Scientist: The target is the SseB protein N-terminal domain-containing protein, from bacteria.

Target sequence: MAAFIKQANTYFVALYPQSGGSGRINFYCADDYRLYVIFTEDAASSTNTFNAGTKTGVAYADIVHFPYYIDLARNEKPVNVTFNPDATPPRFVIHSNEPIGEGEM

Starting design, an antibody Fv with VH and VL: VH: QVQLQESGPGLVKPSETLSLTCAVSGYSISKFLYLGWIRQPPGKGLEWIGSIDFEGLTHYNPSLKSRVTISVDTSKNQFSLKLSSVTAADTAVYYCAGDPLEDDGSENWGQGTLVTVSS VL: QSVLTQPPSVSAAPGQKVTISCSGSSSNIGSRSVSWYQQLPGTAPKRLIYDSSKRPSGIPDRFSGSKSGTSATLGITGLQTGDEADYYCGTREPFDIVVFGGGTKLEIK

Predicted complex (target, then binder):
Amino acid sequence: MAAFIKQANTYFVALYPQSGGSGRINFYCADDYRLYVIFTEDAASSTNTFNAGTKTGVAYADIVHFPYYIDLARNEKPVNVTFNPDATPPRFVIHSNEPIGEGEM
Amino acid sequence: QVQLQESGPGLVKPSETLSLTCAVSGYSISKFLYLGWIRQPPGKGLEWIGSIDFEGLTHYNPSLKSRVTISVDTSKNQFSLKLSSVTAADTAVYYCAGDPLEDDGSENWGQGTLVTVSS
Amino acid sequence: QSVLTQPPSVSAAPGQKVTISCSGSSSNIGSRSVSWYQQLPGTAPKRLIYDSSKRPSGIPDRFSGSKSGTSATLGITGLQTGDEADYYCGTREPFDIVVFGGGTKLEIK
């Protein structure tokens, strides 16, 4: 399974108005890649996955971090998704393209 | 080893609801990324009906979407198809299929079950 | 009428090669991964090609896939009588809607 970096072109957001609250962001990326980020109260008990046939990743994040993901998706152009299959568990990173100067900001 | 098996009535009357179940064995249904239904009228091509993902998000073929419901029963390790208001045009072999969360590019398909819509 | 267009049939002799075409649009083949499926008589379809050119484990390398623009191609070399089947291309419309081609019957004479 190969690592990749793909630019996210669009995203879809869903919030589930249930006890405890949960949500989801789908990042639709170049070359038909996608990452579904599932926001839950117990993200640490879940394992990131990647389906090579559909080029679809699933990652989990704590629901308290949902606003940070929304802020990144709304404010950064472009947003990228990076996958590292050799990490334990396999790691997705959602990031900007532009470097941020340390100590200059 | 993962196995999918369709079940349900082989004959349905026009205007009624076609109802099928896909039983999953050898694997937890909660470990599928997508679970889907595909049909094939006799002597014709494949038609995707719809899918439901691991979190319950559904997508349906636009030509069928007003009549289709796909749902999952994790306690029974099964998922289902309901197609309302059937006509003879809905006569087909119905397949269930699943893509695991982790996959090498292959898919799991059931054997298919023929459903005939006849008065 | 299928959104993805395939020839209704192709034929070739054992040992030869054949290609099967699949024509679509910018909203499907042009921007999405293509899969190919083999359906042997009386059986469920089996995925031969995913991500336009990749083979699942267990699929021999005499099956190949490619795409260019809004068209995709399945190539089969070293044809065997057991390759006689229907072949379908498949892809996604935007946001996970799945479409199939009309299918191509491969006859081995």

Colleague: Every structure and every binding outcome we discuss comes out of a model; none has been measured. Residues are numbered sequentially along each chain.

Scientist: Take the starting sequence as the working design. What happens in the mutant VH P100L/VL Y50S?

Colleague: VH Pro100, in CDR-H3, makes a backbone hydrogen bond to the target's Asn51. VL Tyr50, a framework residue, lies against the target's Ala52 and Gly53. With both mutations, predicted binding is weaker, so the working design stays as it is. The model finds no reliable pose for the mutant, so new contacts can't be read. Serine is much smaller than tyrosine and probably covers less of the Ala52–Gly53 loop, but the two mutations can't be separated here.

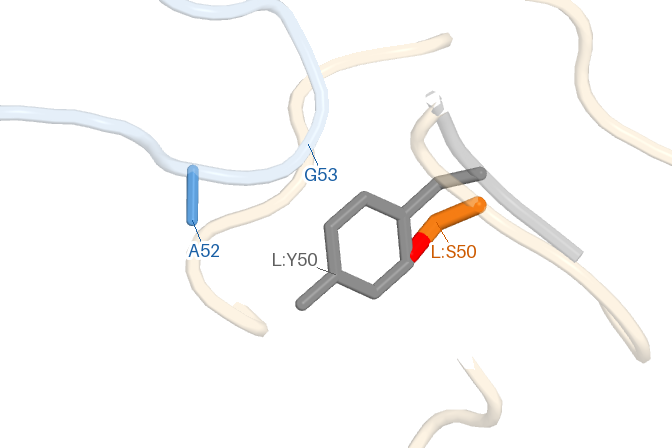
Close-up of VL Y50S, laid onto the earlier design's pose, with the old side chain in gray, the new one in orange and the target's Ala52 and Gly53 in blue. Here and below, any dashes link polar atoms that lie close in one sampled model; the discussion ignores those that don't recur across predictions.

Scientist: Next, VL S33E. What is Ser33 doing before the change?

Colleague: It sits in CDR-L1, touching the target's Asp32 and hydrogen bonding to it through its backbone. It also hydrogen bonds to the target's Lys55. As glutamate, predicted affinity decreases sharply, and the mutation is dropped. Again the model settles on no dependable pose. A likely reason is charge: glutamate brings a negative group next to Asp32, which is negative too.

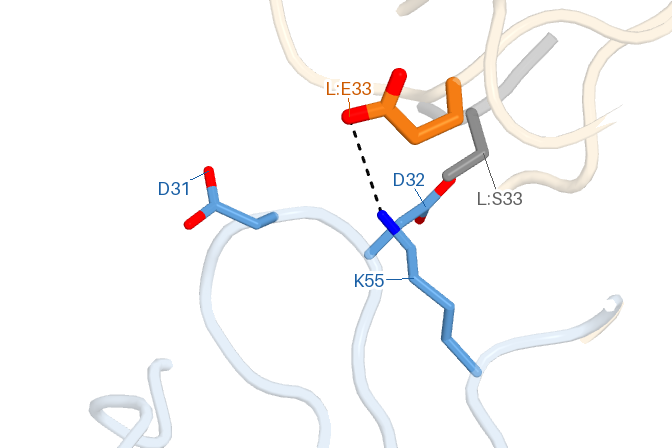
Close-up of VL S33E with the target's Asp31, Asp32 and Lys55.

Scientist: And VH D103S?

Colleague: Asp103 is in CDR-H3, with only marginal contact to the target's Phe50, Asn51 and Ala52. With serine there, predicted binding is stronger, and D103S joins the working design. Ser103 now rests on Asn51, and its backbone pairs with the backbone of Ala52. Nearby, VH Asp99 gains a hydrogen bond to Asn51. My inference is that a small, uncharged residue lets the loop sit closer to this strand than aspartate does.

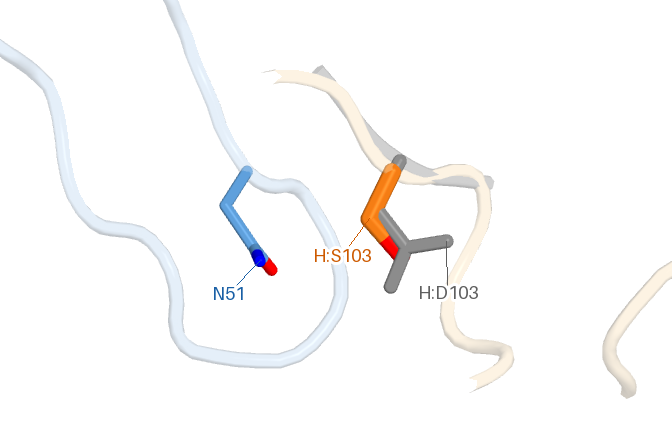
Close-up of VH D103S with the target's Asn51.

Scientist: Now the mutant VH L33I/VL R92M. What do those two residues hold on to?

Colleague: VH Leu33, in CDR-H1, packs among the target's Tyr36, Asn51 and Thr56. VL Arg92, in CDR-L3, forms a salt bridge with the target's Asp32, and its side chain hydrogen bonds to the backbone of Thr54, although its charge also lies near the target's Arg34. The double mutant's predicted affinity is far lower, and neither mutation is kept. Ile33 still reaches Tyr36 and Thr56 but not Asn51, while Met92 has just a faint contact with Arg34. Methionine has no charge to offer Asp32, which probably hurts, though the share owed to L33I is unknown.

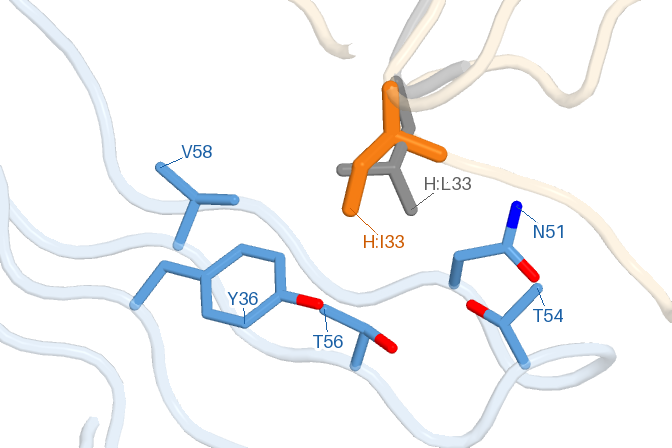
Close-up of VH L33I with the target's Tyr36, Asn51, Thr54, Thr56 and Val58.

Scientist: What about two neighbors in CDR-H2, VH D53H/F54I?

Colleague: Asp53 forms a salt bridge with the target's Arg24, and Phe54 packs against the target's Ile38 and Val58. Changing both makes predicted binding much weaker, so both revert. His53 hydrogen bonds to Tyr36 instead of pairing with Arg24, and Ile54 keeps Ile38 but not Val58. Other contacts go as well, including the hydrogen bond from VH Tyr34 to Tyr36. The lost acid opposite Arg24 and the lost aromatic ring are both plausible causes, and the pair doesn't tell us which matters more.

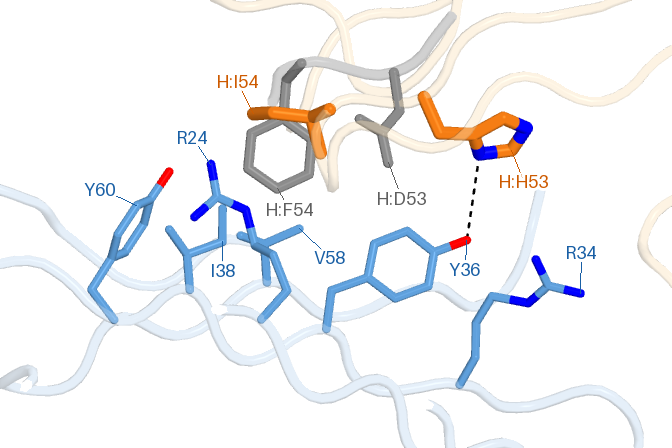
Close-up of VH D53H and F54I with the target's Arg24, Arg34, Tyr36, Ile38, Val58 and Tyr60.

Scientist: Then a single mutation in CDR-L1, VL R32N.

Colleague: Arg32 packs on the target's Asp32 and forms a salt bridge with it, while also placing its positive charge near the target's Arg34. With asparagine, predicted binding is weaker, and arginine stays. Asn32 only grazes Asp32. Two neighbors pick up contacts, VL Arg92 with Arg34 and VL Asp96 with Tyr28, but they don't make up the difference. Asparagine is shorter and uncharged, so it likely can't replace the salt bridge.

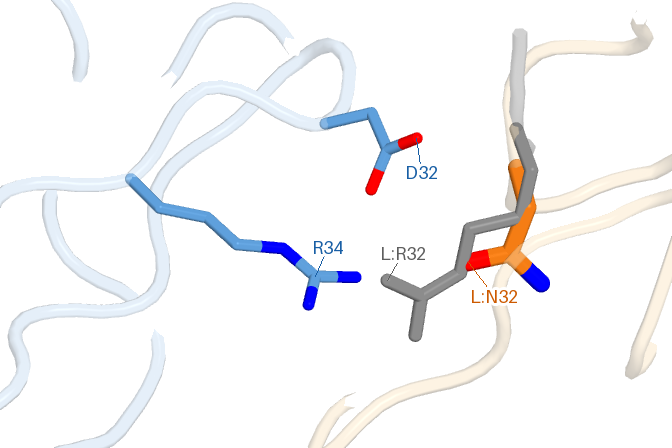
Close-up of VL R32N with the target's Asp32 and Arg34.

Scientist: Consider VL D51E/R92K. Both mutations preserve charge.

Colleague: They do. Asp51, in CDR-L2, has a salt bridge with the target's Lys55. Arg92 has the role I described, bridging to Asp32 and bonding to the backbone of Thr54. Even so, predicted affinity decreases by a large margin, and the working design is unchanged. Glu51 keeps its bridge to Lys55 and adds a hydrogen bond to the target's Tyr33. Lys92, however, loses Asp32 and Thr54 and is left only near the like-charged Arg34. That suggests positive charge alone isn't enough at position 92, though D51E came along with it.

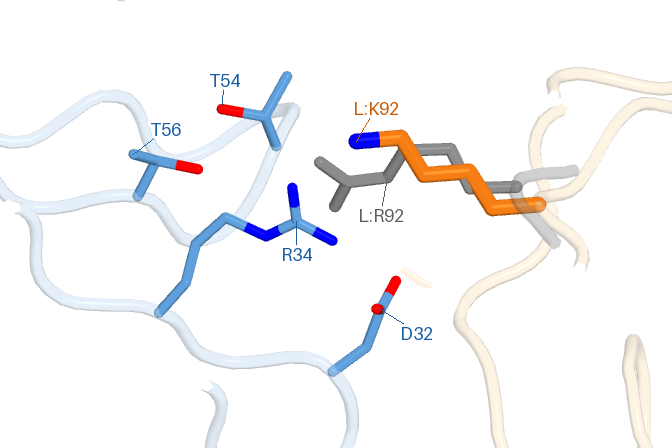
Close-up of VL R92K with the target's Asp32, Arg34, Thr54 and Thr56.

Scientist: Back to the heavy chain: VH L33S/G105Y?

Colleague: Leu33 still packs on the target's Tyr36, Asn51 and Thr56. Gly105, in CDR-H3, has slight contact with the target's Gly53. The mutant's predicted binding is much weaker, and it is set aside. No trustworthy pose emerges for either new residue. Serine is small and polar where leucine filled a greasy spot, a probable part of the loss. The bulk of Tyr105 may contribute too.

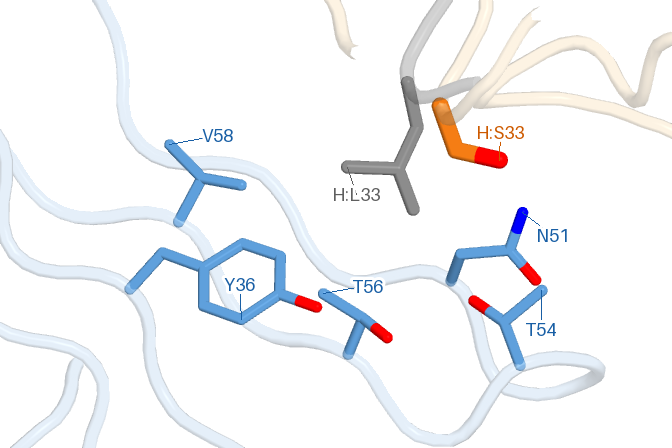
Close-up of VH L33S with the target's Tyr36, Asn51, Thr54, Thr56 and Val58.

Scientist: How does VL R32H/D96E compare with the working design?

Colleague: Arg32 bridges to the target's Asp32, as before. Asp96, in CDR-L3, has a salt bridge with the target's Arg34 and a hydrogen bond to Tyr36. Together the mutations give stronger predicted binding, and both are carried forward. His32 hydrogen bonds to Asp32 and still packs on it. Glu96 keeps Arg34 and Tyr36 and adds Tyr28. VL Arg92 does lose its contacts with Thr54. The longer acid probably reaches more partners, but the gain can't be assigned to either mutation.

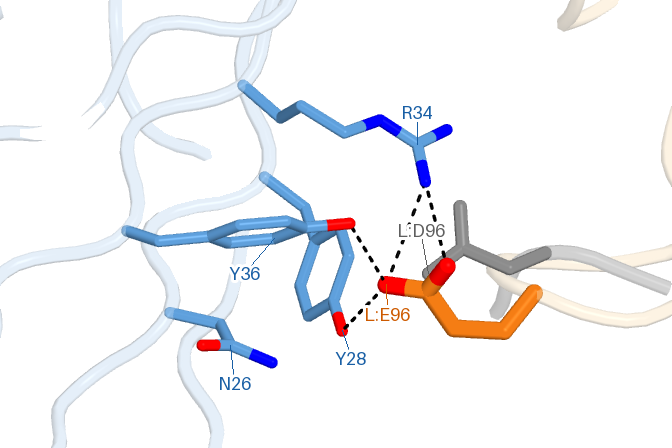
Close-up of VL D96E with the target's Asn26, Tyr28, Arg34 and Tyr36.

Scientist: Now VH P100R/VL E96D, which returns position 96 to aspartate.

Colleague: Pro100 offers its backbone to the target's Asn51, and Glu96 now holds Arg34, Tyr28 and Tyr36. Predicted affinity is about the same, so the working design keeps Pro100 and Glu96. Arg100 makes the same backbone hydrogen bond. Asp96 retains the Arg34 salt bridge and the Tyr28 hydrogen bond but gives up Tyr36, and VL Phe95 loses several contacts. Perhaps either acid serves at 96 because both can pair with Arg34. An offsetting effect from P100R can't be excluded.

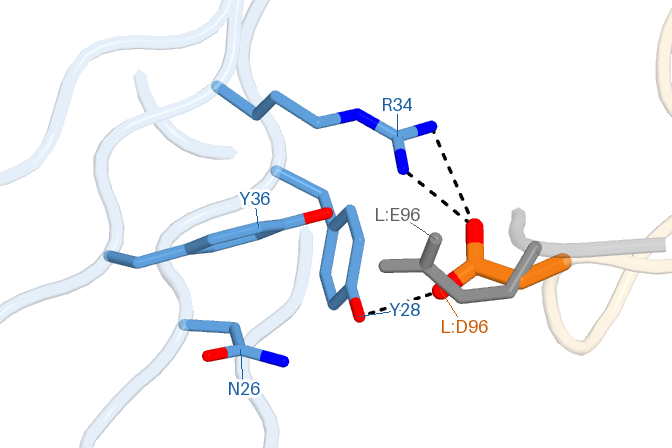
Close-up of VL E96D with the target's Asn26, Tyr28, Arg34 and Tyr36.

Scientist: What about VH F54S/L101M?

Colleague: Phe54 packs on the target's Tyr36, Ile38 and Val58. Leu101, in CDR-H3, touches Thr49 and pairs backbone to backbone with Asn51. Predicted binding becomes much weaker, and the mutant isn't adopted. Met101 keeps every one of leucine's listed contacts, whereas Ser54 has no lasting contact with the target. Losing a large aromatic side chain from a hydrophobic patch is the likelier explanation, but the mutations weren't tried apart.

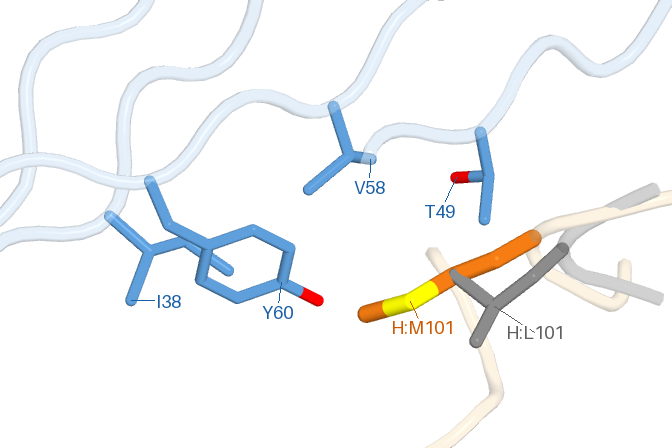
Close-up of VH L101M with the target's Ile38, Thr49, Val58 and Tyr60.

Scientist: And VH D99E/VL F95S?

Colleague: Asp99, in CDR-H3, hydrogen bonds to the target's Asn51. Phe95, in CDR-L3, packs on Thr10 and Tyr28 and makes a backbone hydrogen bond to Arg34. In this mutant, predicted affinity falls a long way, and the working design stands. Glu99 moves to Thr54, Ser95 has no stable contact, and VH Leu101 loses its hold on Thr49 and Asn51. Serine can't replace the aromatic surface against Tyr28, which probably matters, but D99E may share the blame.

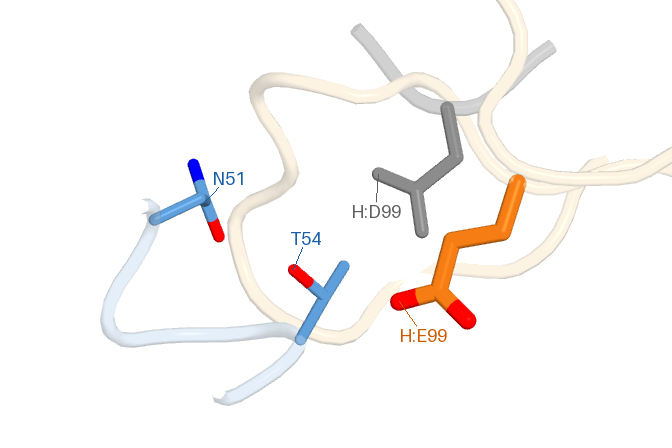
Close-up of VH D99E with the target's Asn51 and Thr54.

Scientist: Position 95 comes up again in VH E55D/VL F95Y.

Colleague: VH Glu55, in CDR-H2, only packs on the target's Ile38. VL Phe95 has the contacts I just gave. With both changed, predicted binding is stronger, and both mutations enter the working design. Asp55 now forms a salt bridge with Arg24 and a hydrogen bond to Tyr16. Tyr95 keeps all of phenylalanine's contacts. The cost is on VH, where Tyr34 and Phe54 let go of Tyr36. The new charge pair with Arg24 is the most visible gain, although this mutant alone can't credit it.

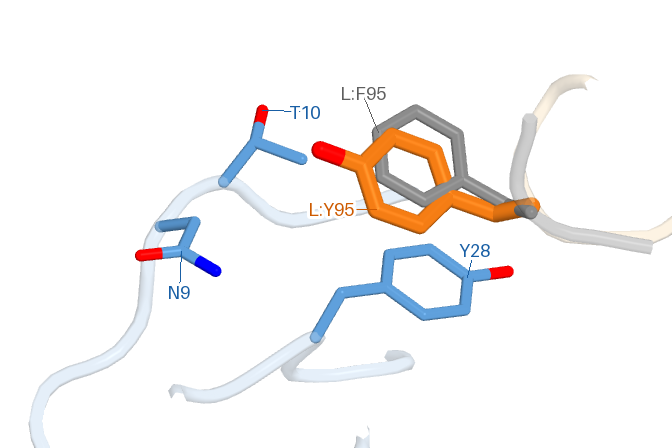
Close-up of VL F95Y with the target's Asn9, Thr10 and Tyr28.

Scientist: Try VH F54E/VL E96I.

Colleague: Phe54 now packs on the target's Ile38 and Val58, and Glu96 pairs with Arg34 and hydrogen bonds to Tyr28 and Tyr36. Predicted affinity drops steeply, and both original residues remain. The model offers no pose firm enough to interpret. The swap puts a charge into the hydrophobic patch and removes one facing Arg34. Either could plausibly be costly.

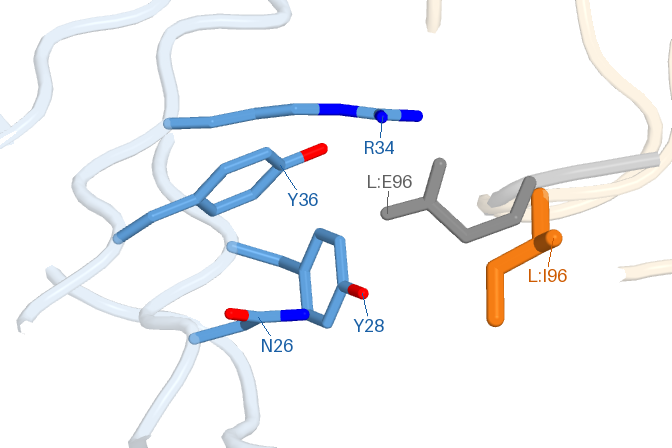
Close-up of VL E96I with the target's Asn26, Tyr28, Arg34 and Tyr36.

Scientist: What of VH L33W/L57K?

Colleague: Leu33 packs on the target's Tyr36, Asn51 and Thr56, and Leu57, in CDR-H2, rests on Arg24. The result is much weaker predicted binding, and neither mutation is retained. Once more there is no convincing pose. Tryptophan may be too large for leucine's place, and Lys57 would bring positive charge toward Arg24. The two effects remain tangled.

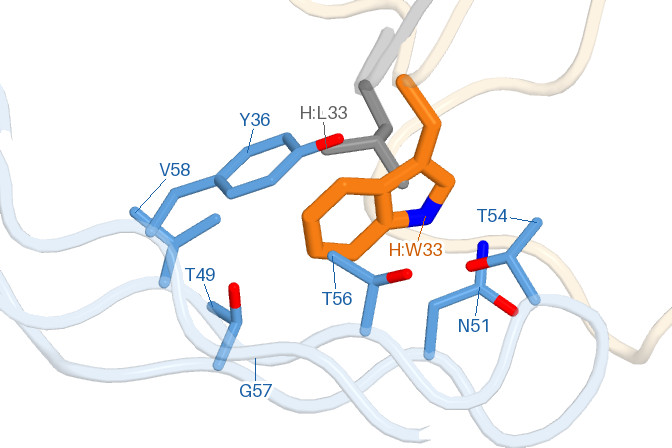
Close-up of VH L33W with the target's Tyr36, Thr49, Asn51, Thr54, Thr56, Gly57 and Val58.

Scientist: Now VH D55L, by itself.

Colleague: Asp55 has its salt bridge with the target's Arg24 and its hydrogen bond to Tyr16. Leucine makes predicted binding weaker, so aspartate stays. Leu55 turns to Ile38, and VH Leu57 loses Arg24. VH Tyr34 regains its hydrogen bond to Tyr36, without rescuing the mutant. As a single change, this supports the idea that an acid facing Arg24 is useful here.

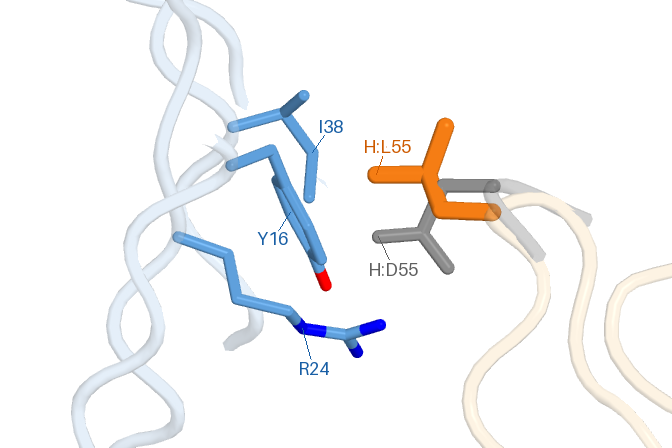
Close-up of VH D55L with the target's Tyr16, Arg24 and Ile38.

Scientist: And VL H32S/E96L?

Colleague: His32 hydrogen bonds to the target's Asp32 and packs on it. Glu96 holds Arg34, Tyr28 and Tyr36. Predicted affinity decreases greatly, and the working design is kept. Ser32 scarcely meets Asp32, and Leu96 has only weak contact with Arg34 and Tyr36. Leucine can't form a salt bridge with Arg34, a probable factor, with H32S possibly adding to it.

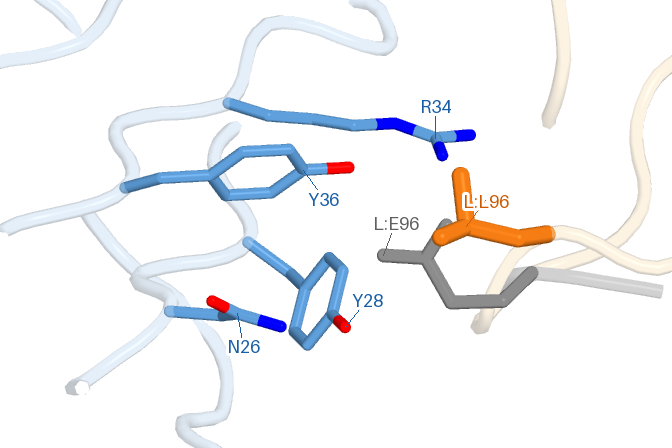
Close-up of VL E96L with the target's Asn26, Tyr28, Arg34 and Tyr36.

Scientist: What does VH S103A do?

Colleague: Ser103 pairs backbone to backbone with the target's Ala52. With alanine, predicted binding is essentially unchanged, so serine remains. Ala103 makes the same backbone pairing, which suggests the serine hydroxyl contributes little.

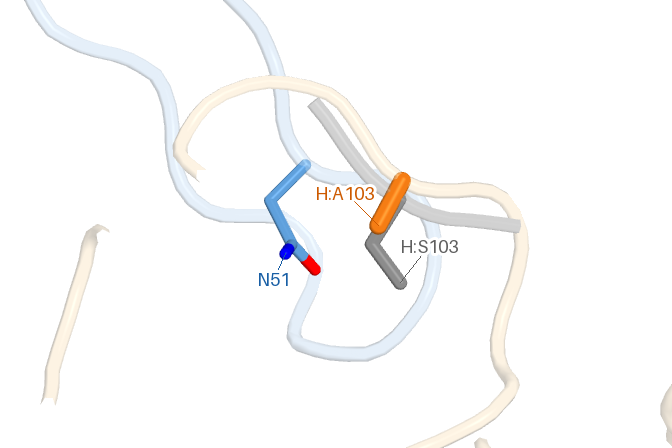
Close-up of VH S103A with the target's Asn51.

Scientist: Where does that leave the overall best?

Colleague: It is the working design as it now stands, with VH E55D/D103S and VL R32H/F95Y/D96E. Its predicted binding is far stronger than the starting design's, and its modelled interface is confident.

Final design: VH: QVQLQESGPGLVKPSETLSLTCAVSGYSISKFLYLGWIRQPPGKGLEWIGSIDFDGLTHYNPSLKSRVTISVDTSKNQFSLKLSSVTAADTAVYYCAGDPLESDGSENWGQGTLVTVSS VL: QSVLTQPPSVSAAPGQKVTISCSGSSSNIGSHSVSWYQQLPGTAPKRLIYDSSKRPSGIPDRFSGSKSGTSATLGITGLQTGDEADYYCGTREPYEIVVFGGGTKLEIK

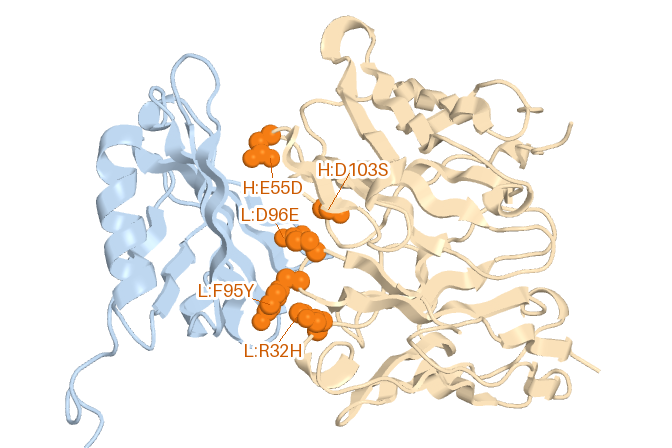
The whole final complex, with the target in pale blue, the binder in pale orange and the side chains that differ from the start as orange spheres.

Scientist: So what does this target want from a binder?

Colleague: First, the predictions favor acids facing its basic residues. VH Asp53 and Asp55 meet Arg24, VL Glu96 meets Arg34, and VL Asp51 meets Lys55. Aspartate or glutamate seems to serve at 96, while isoleucine and leucine there appear only in much weaker mutants.

Second, the target's Asp32 favors partners that can bond to it: histidine or arginine at VL 32, and arginine at VL 92. Lysine and methionine at 92 both came in poor pairs. Avoid a negative charge at VL 33.

Third, the hydrophobic patch around Tyr36, Ile38 and Val58 favors VH Leu33 and Phe54. Every replacement tried at either position came with a large predicted loss, though always alongside another mutation. At VL 95, an aromatic residue suits Tyr28 and Thr10.

Finally, CDR-H3 runs along Asn51 and Ala52, largely through backbone hydrogen bonds. A small, uncharged residue is favored at VH 103, where serine and alanine are predicted to be equivalent and aspartate is worse.